Engineer: The target is GTP pyrophosphokinase from a Clostridia bacterium, possibly a single domain of it: MLDTERIVDARWAMDAKSSYTATIQVEANERTGLLMDISQVLASMNISIITMNAKTDKNNDIVWTLLTFDVVSAGQLDNIIKSMRKIRGVTRAYRINV

The starting binder is an antibody Fv: VH: QVQLQESGAELVRPGASVKLSCKASGYSITDSEMNWVKQRPGQGLEWIGNIFAILDFINYNQKFKDKATLTVDKSSNTAYIQLSSPTSEDSAVYYCTRLSSRFIYWGQGTTLTVSA VL: DIQLTQSPALMSASPGEKVTMTCSASSSVDYIYWYQQKPRSSPKPWIYLTSNLASGVPARFSGSGSGTSYSLTISSMEAEDAATYYCQQLDELPLTFGGGTKLELK

Folding the sequences together gives this model.
Amino acid sequence: MLDTERIVDARWAMDAKSSYTATIQVEANERTGLLMDISQVLASMNISIITMNAKTDKNNDIVWTLLTFDVVSAGQLDNIIKSMRKIRGVTRAYRINV
Amino acid sequence: QVQLQESGAELVRPGASVKLSCKASGYSITDSEMNWVKQRPGQGLEWIGNIFAILDFINYNQKFKDKATLTVDKSSNTAYIQLSSPTSEDSAVYYCTRLSSRFIYWGQGTTLTVSA
Amino acid sequence: DIQLTQSPALMSASPGEKVTMTCSASSSVDYIYWYQQKPRSSPKPWIYLTSNLASGVPARFSGSGSGTSYSLTISSMEAEDAATYYCQQLDELPLTFGGGTKLELK
């Protein structure tokens, strides 16, 4: 029970809770509803946003958005990035180092 | 109007650490990433890395990870690159640049010469 | 890493000739960016998002392509177009540049 059971439980819990904090940049043309559409990608995948930092250059109609969230795999992260690139007005989306 | 003003030319001895600066005006360096690019004489352009000042995230090209250190001073709106243990291979023009999809700005470049 | 290969490395053209140079990517990219560089000058943004001319770029320039194959075209060479042209990708880190195409006036 003591050491053996705790070792098995710790390993299983570590496997079951394996996730990665990722940060991505999304660069886009400014428009009404842009940040909602960006947020909706993560919401539709049932992923909570940890942080979101958006900066708008109103003179040039550019928005830079940094999003931090947890993912369970590189494949999930790739899917999120691909979905971001499909949003109308988005011109860049890529992973930055965490 | 966005401008990137880099520090003046440097002549250094091998091993003498050097720090180059890039002062941004017309925008806040917390708005987007700042990139650094190296160009040796008669050669092409190499991306060194970038820094996202708002998150203190720094990405390095693996080739430069042990050579370059990127920092920012948000209060002076200035980005820096520090080169450790310079050799003749580090003699180049160093550019700061804001590389976005629509509005791309380059500094004028800083020539670094590492004497033999 | 996404490698960008520019061809040709060196070319020349007479005034009025059509010029085409290429940029090939080792994997698909969404957009390519082009820079013009003259001696003793920083690179100048020339074409962004594959086909949009940067401010001040003459209308004789155009960019096209998709996936892994992109090009820069000058419809009619002018003496001032002699320069080195670099392509770049902004899709993934490390950011990478092509090796350049040096265009000379014949």

Where does it sit?

Analyst: Mostly across the target's strands, where W64, L66, Y94 and I96 offer nonpolar surface beside the polar Q25, E27, T91 and R92. It also reaches R85 on a helix. All structures and binding outcomes here are computed, not measured. H: and L: mark the binder's heavy and light chains, and unprefixed residues are the target's. Numbering is sequential along each chain.

Engineer: True or false: relative to the starting sequence, H:L55M/H:F103A/L:L93T would favor binding.

Analyst: False; it is predicted to disfavor binding. Methionine in CDR-H2 keeps L66 and adds N53, and threonine in CDR-L3 still meets Y94. Alanine in CDR-H3 retains N60 but falls short of I62. No single substitution can be blamed.

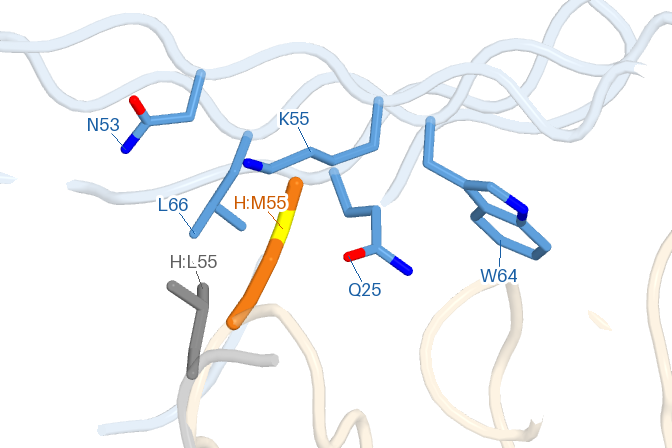
H:L55M near Q25, N53, K55, W64 and L66, with the old side chain overlaid in gray, the new one orange and target residues blue. These views use one predicted model apiece and draw its polar contacts as dashes; some don't hold up in repeat predictions, and the text doesn't count them.

Engineer: Would L:L95F be a gain or a loss for binding?

Analyst: A predicted gain. Leucine at this CDR-L3 position only grazes R92, whereas phenylalanine rests against Y94. The larger ring probably reaches aromatic surface that leucine leaves uncovered. This variant becomes the parent sequence.

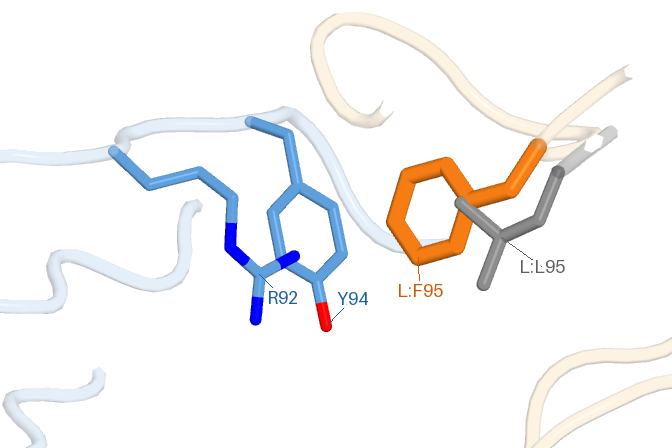
L:L95F with target residues R92 and Y94.

Engineer: Is H:F57G/H:S100Y/H:F103Y a stronger binder than the parent sequence?

Analyst: No, it is predicted to be weaker. Glycine in CDR-H2 gives up the ring's contacts with Q25, L66 and I96. In CDR-H3, H:Y100 hydrogen-bonds to W64 and H:Y103 to D61, but H:E33 in CDR-H1 loses its Q25 hydrogen bond and R92 salt bridge. The new bonds apparently fail to offset the disturbance.

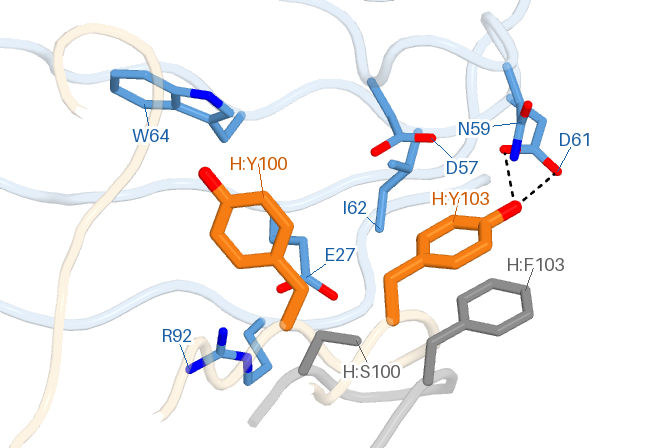
H:S100Y and H:F103Y near D61, I62, W64 and R92.

Engineer: Does H:Y27Q/H:I54R/L:L93F lose or gain affinity?

Analyst: It loses a great deal of predicted affinity. Glutamine makes a new hydrogen bond to D57, arginine keeps K55 while bonding to N53, and phenylalanine covers Y94 and I96 as leucine does. These contacts do not explain the loss.

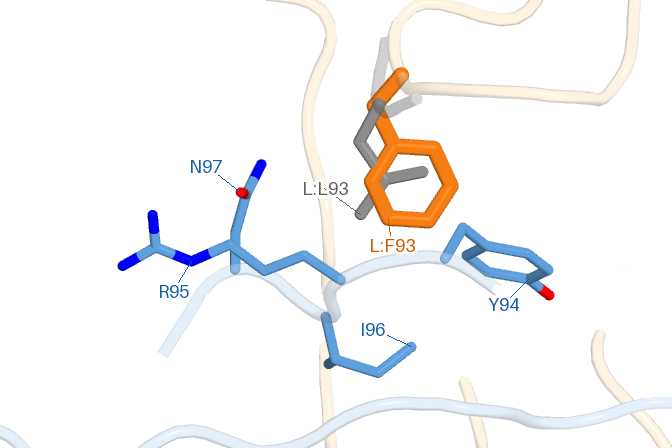
L:L93F beside Y94, R95, I96 and N97.

Engineer: In your view, is H:L55N a gain or a loss?

Analyst: Seemingly a loss, going by the prediction. In the parent sequence, leucine lies against N53, W64 and L66, while asparagine retains only L66. A polar amide is probably a poor match for this largely nonpolar patch.

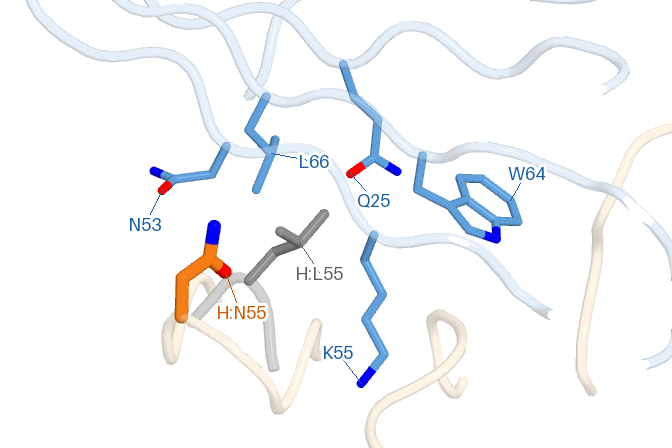
H:L55N among N53, K55, W64 and L66.

Engineer: Should I expect H:E33M/H:F52L/L:L49F to leave binding intact, or change it?

Analyst: Expect a change, much for the worse. In the parent sequence, H:E33 bonds to Q25 and Y94 and pairs with R92, H:F52 meets Q25 and W64, and L:L49 skims T91. The variant cannot be placed reliably, so its contacts are unknown. Removing the charge opposite R92 is a plausible cause, but it is not isolated.

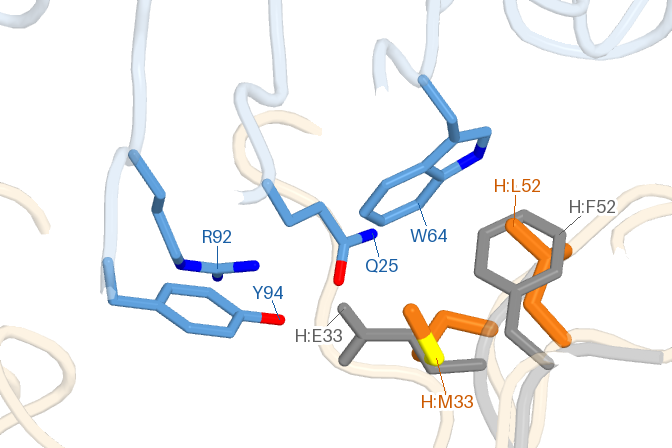
H:E33M and H:F52L with Q25, W64, R92 and Y94.

Engineer: True or false: H:S100Y alone would favor binding.

Analyst: False; it is predicted to disfavor binding strongly. Serine sits against W64, while tyrosine instead contacts I62 and bonds to D57 and N60. Neighboring H:S101 loses its side-chain hydrogen bonds to E27 and T91, and H:E33 its bond to Q25. Both variants carrying this tyrosine lose existing polar contacts, suggesting that its bulk unsettles the fit.

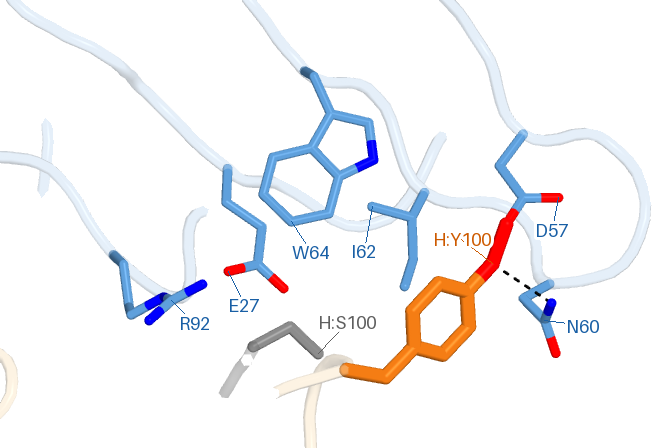
H:S100Y amid E27, D57, N60, I62 and W64.

Engineer: Would H:F57I/H:L99N/L:D91S be a gain or a loss?

Analyst: A computed loss. Isoleucine keeps L66 and I96 but not Q25. H:N99 lacks leucine's backbone hydrogen bond to R92, and L:S91 keeps the backbone bond to R85 without the salt bridge. H:N59 also loses its bond to the N97 backbone. Several small costs may be adding up.

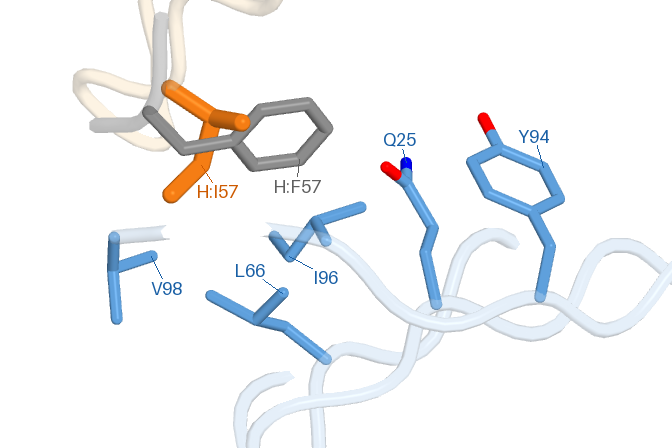
H:F57I near Q25, L66, Y94 and I96.

Engineer: Is H:I54Y/H:N59D/H:S101G a stronger binder than the parent sequence?

Analyst: No, weaker as modelled. Tyrosine meets K55 just as isoleucine does. Aspartate stays on I96 but drops the bond to the N97 backbone, perhaps because it lacks asparagine's donor group. Glycine keeps the backbone bond to E27, but has no hydroxyl for E27 and T91. Either loss could contribute.

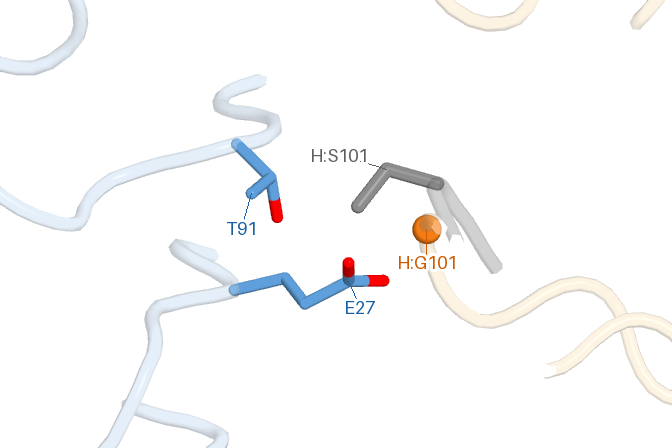
H:S101G with E27 and T91.

Engineer: Does H:F57Q lose or gain affinity?

Analyst: Neither; predicted affinity is about the same, so the parent sequence stays. Glutamine keeps I96 and leaves Q25 and L66. The bonds from H:E33 to Q25 and H:N59 to N97 go, while H:S101 gains contact with T91 and R92. The ring seems dispensable, which cautions against blaming its removal for the earlier losses.

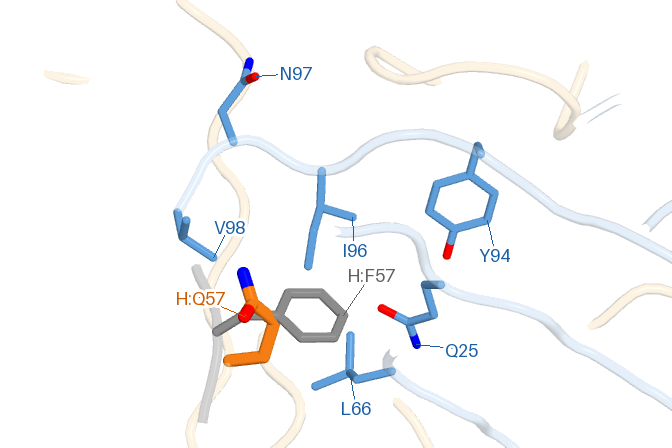
H:F57Q near Q25, L66, I96 and N97.

Engineer: Do you see H:F52W/H:L55F/L:F95V as a gain or a loss?

Analyst: Seemingly a loss, as computed. Tryptophan meets the same Q25 and W64 as H:F52. H:F55 keeps N53 and L66 but loses W64, and L:V95 no longer reaches Y94. That last change fits the benefit of L:L95F, though the heavy-chain substitutions may share responsibility.

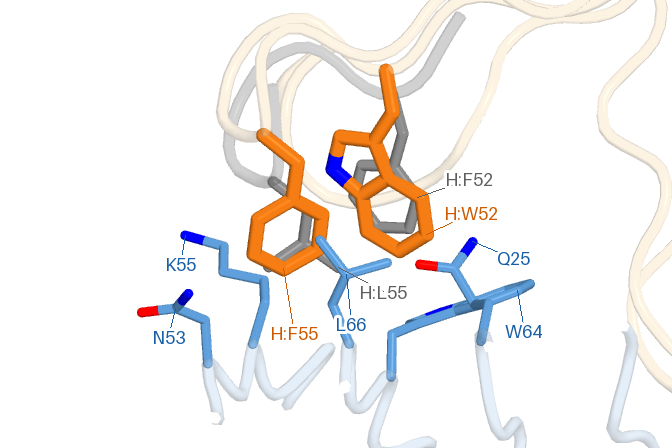
H:L55F and H:F52W with Q25, N53, W64 and L66.

Engineer: Should I expect H:L55D to leave binding intact, or change it?

Analyst: Expect a large change for the worse. Like asparagine, aspartate keeps L66 and loses N53 and W64, and here H:E33 also loses its Q25 bond. Shielding a charge from water costs more than shielding an amide, which may explain the steeper fall.

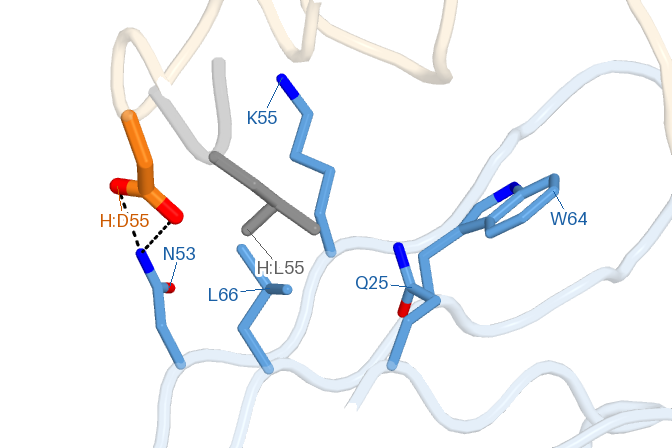
H:L55D among Q25, N53, W64 and L66.

Engineer: True or false: H:F52Q/H:S101Y/H:F103S would favor binding.

Analyst: False; predicted binding is far weaker. Glutamine adds bonds to Q25 and Y94, but tyrosine trades serine's bonds to E27 and T91 for one to N29, and H:S103 only brushes N60. H:E33 also loses its Q25 bond and R92 salt bridge. Disruption around E27 and R92 is a likely contributor.

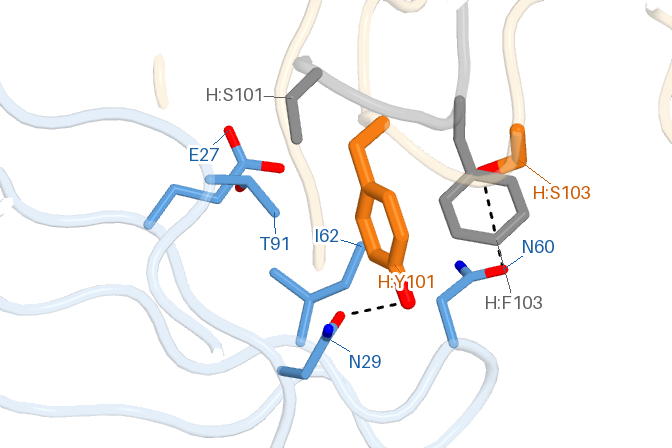
H:S101Y and H:F103S with E27, N29, N60, I62 and T91.

Engineer: Would L:D91Y be a gain or a loss?

Analyst: Neither one in the prediction, and it is not carried forward. Tyrosine keeps the backbone bond and close contact with R85, replacing the salt bridge with a hydrogen bond. A negative charge therefore seems optional at this CDR-L3 position.

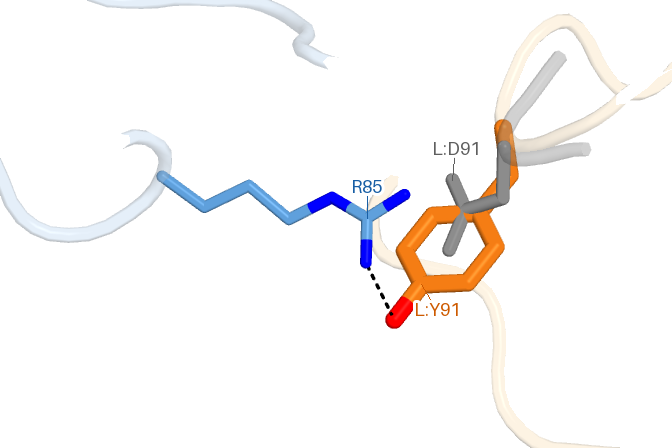
L:D91Y beside R85.

Engineer: Is H:F103T a stronger binder than the parent sequence?

Analyst: No, about equivalent as modelled, so phenylalanine stays. Its ring lies against N60 and I62, which threonine hardly reaches. Those contacts apparently contribute little, so the earlier variants that shrink this residue may suffer mainly from their other substitutions.

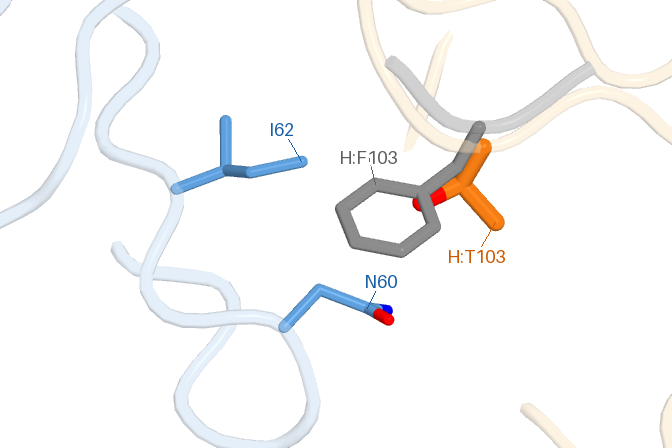
H:F103T beside N60 and I62.

Engineer: Does H:R102L/L:D30S/L:L93N lose or gain affinity?

Analyst: It gains predicted affinity and becomes the parent sequence. In CDR-H3, leucine exchanges arginine's hydrogen bonds to N29 and the N60 backbone for nonpolar contact with I62. Serine in CDR-L1 gives up a salt bridge to R85, and asparagine leaves Y94 and I96, just grazing N97. Meanwhile H:F103 gains W64, H:L55 trades L66 for K55, and H:E33 comes close to the like-charged E27. Better packing around I62 and W64 may outweigh the costs, but no substitution can be credited alone.

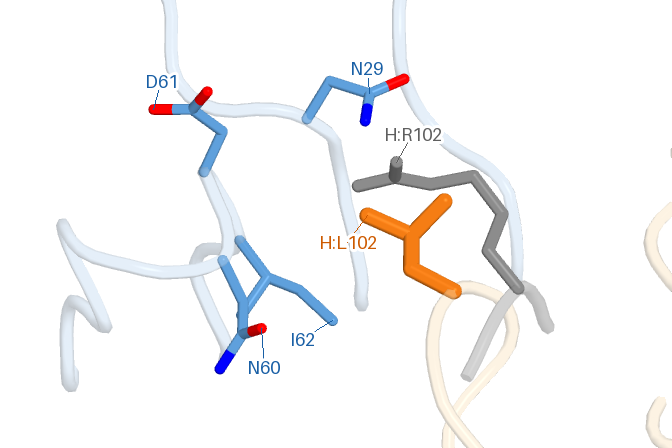
H:R102L near N29, N60, D61 and I62.

Engineer: Which design is best overall?

Analyst: The one carrying H:R102L/L:D30S/L:L93N/L:L95F, which has a confidently modelled interface and is predicted to bind far better than the start: VH: QVQLQESGAELVRPGASVKLSCKASGYSITDSEMNWVKQRPGQGLEWIGNIFAILDFINYNQKFKDKATLTVDKSSNTAYIQLSSPTSEDSAVYYCTRLSSLFIYWGQGTTLTVSA VL: DIQLTQSPALMSASPGEKVTMTCSASSSVSYIYWYQQKPRSSPKPWIYLTSNLASGVPARFSGSGSGTSYSLTISSMEAEDAATYYCQQLDENPFTFGGGTKLELK

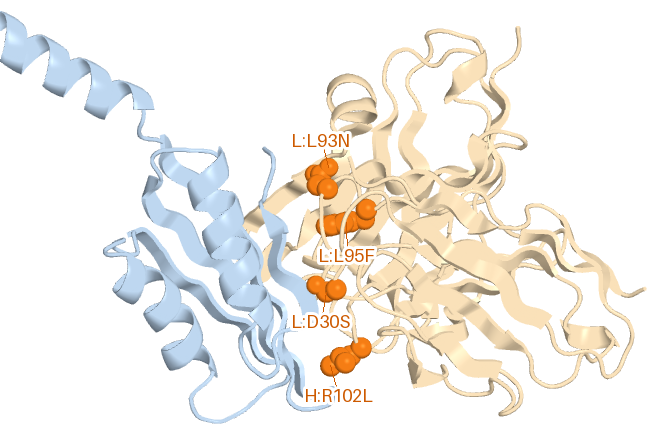
The final complex, with the target pale blue, the binder pale orange and side chains that differ from the start as orange spheres.

Engineer: What does this target want from a binder?

Analyst: The predictions most clearly favor an aromatic ring at L:F95 against Y94, an aliphatic side chain at H:L55 beside N53 and W64, and a small residue at H:S100. Single substitutions support each of these.

With less direct support, they favor keeping the polar center: acidic H:E33 facing R92 and Y94, and the small hydroxyl side chain of H:S101 bonding to E27 and T91. Nonpolar H:L102 against I62 is favored in combination with L:S30 and L:N93. There is more freedom at H:F57, H:F103 and L:D91, which individually tolerate glutamine, threonine and tyrosine, respectively.

The predictions argue against asparagine and especially aspartate in place of H:L55, tyrosine in place of H:S100, and new hydrogen bonds that come at the expense of the network around E27, T91 and R92.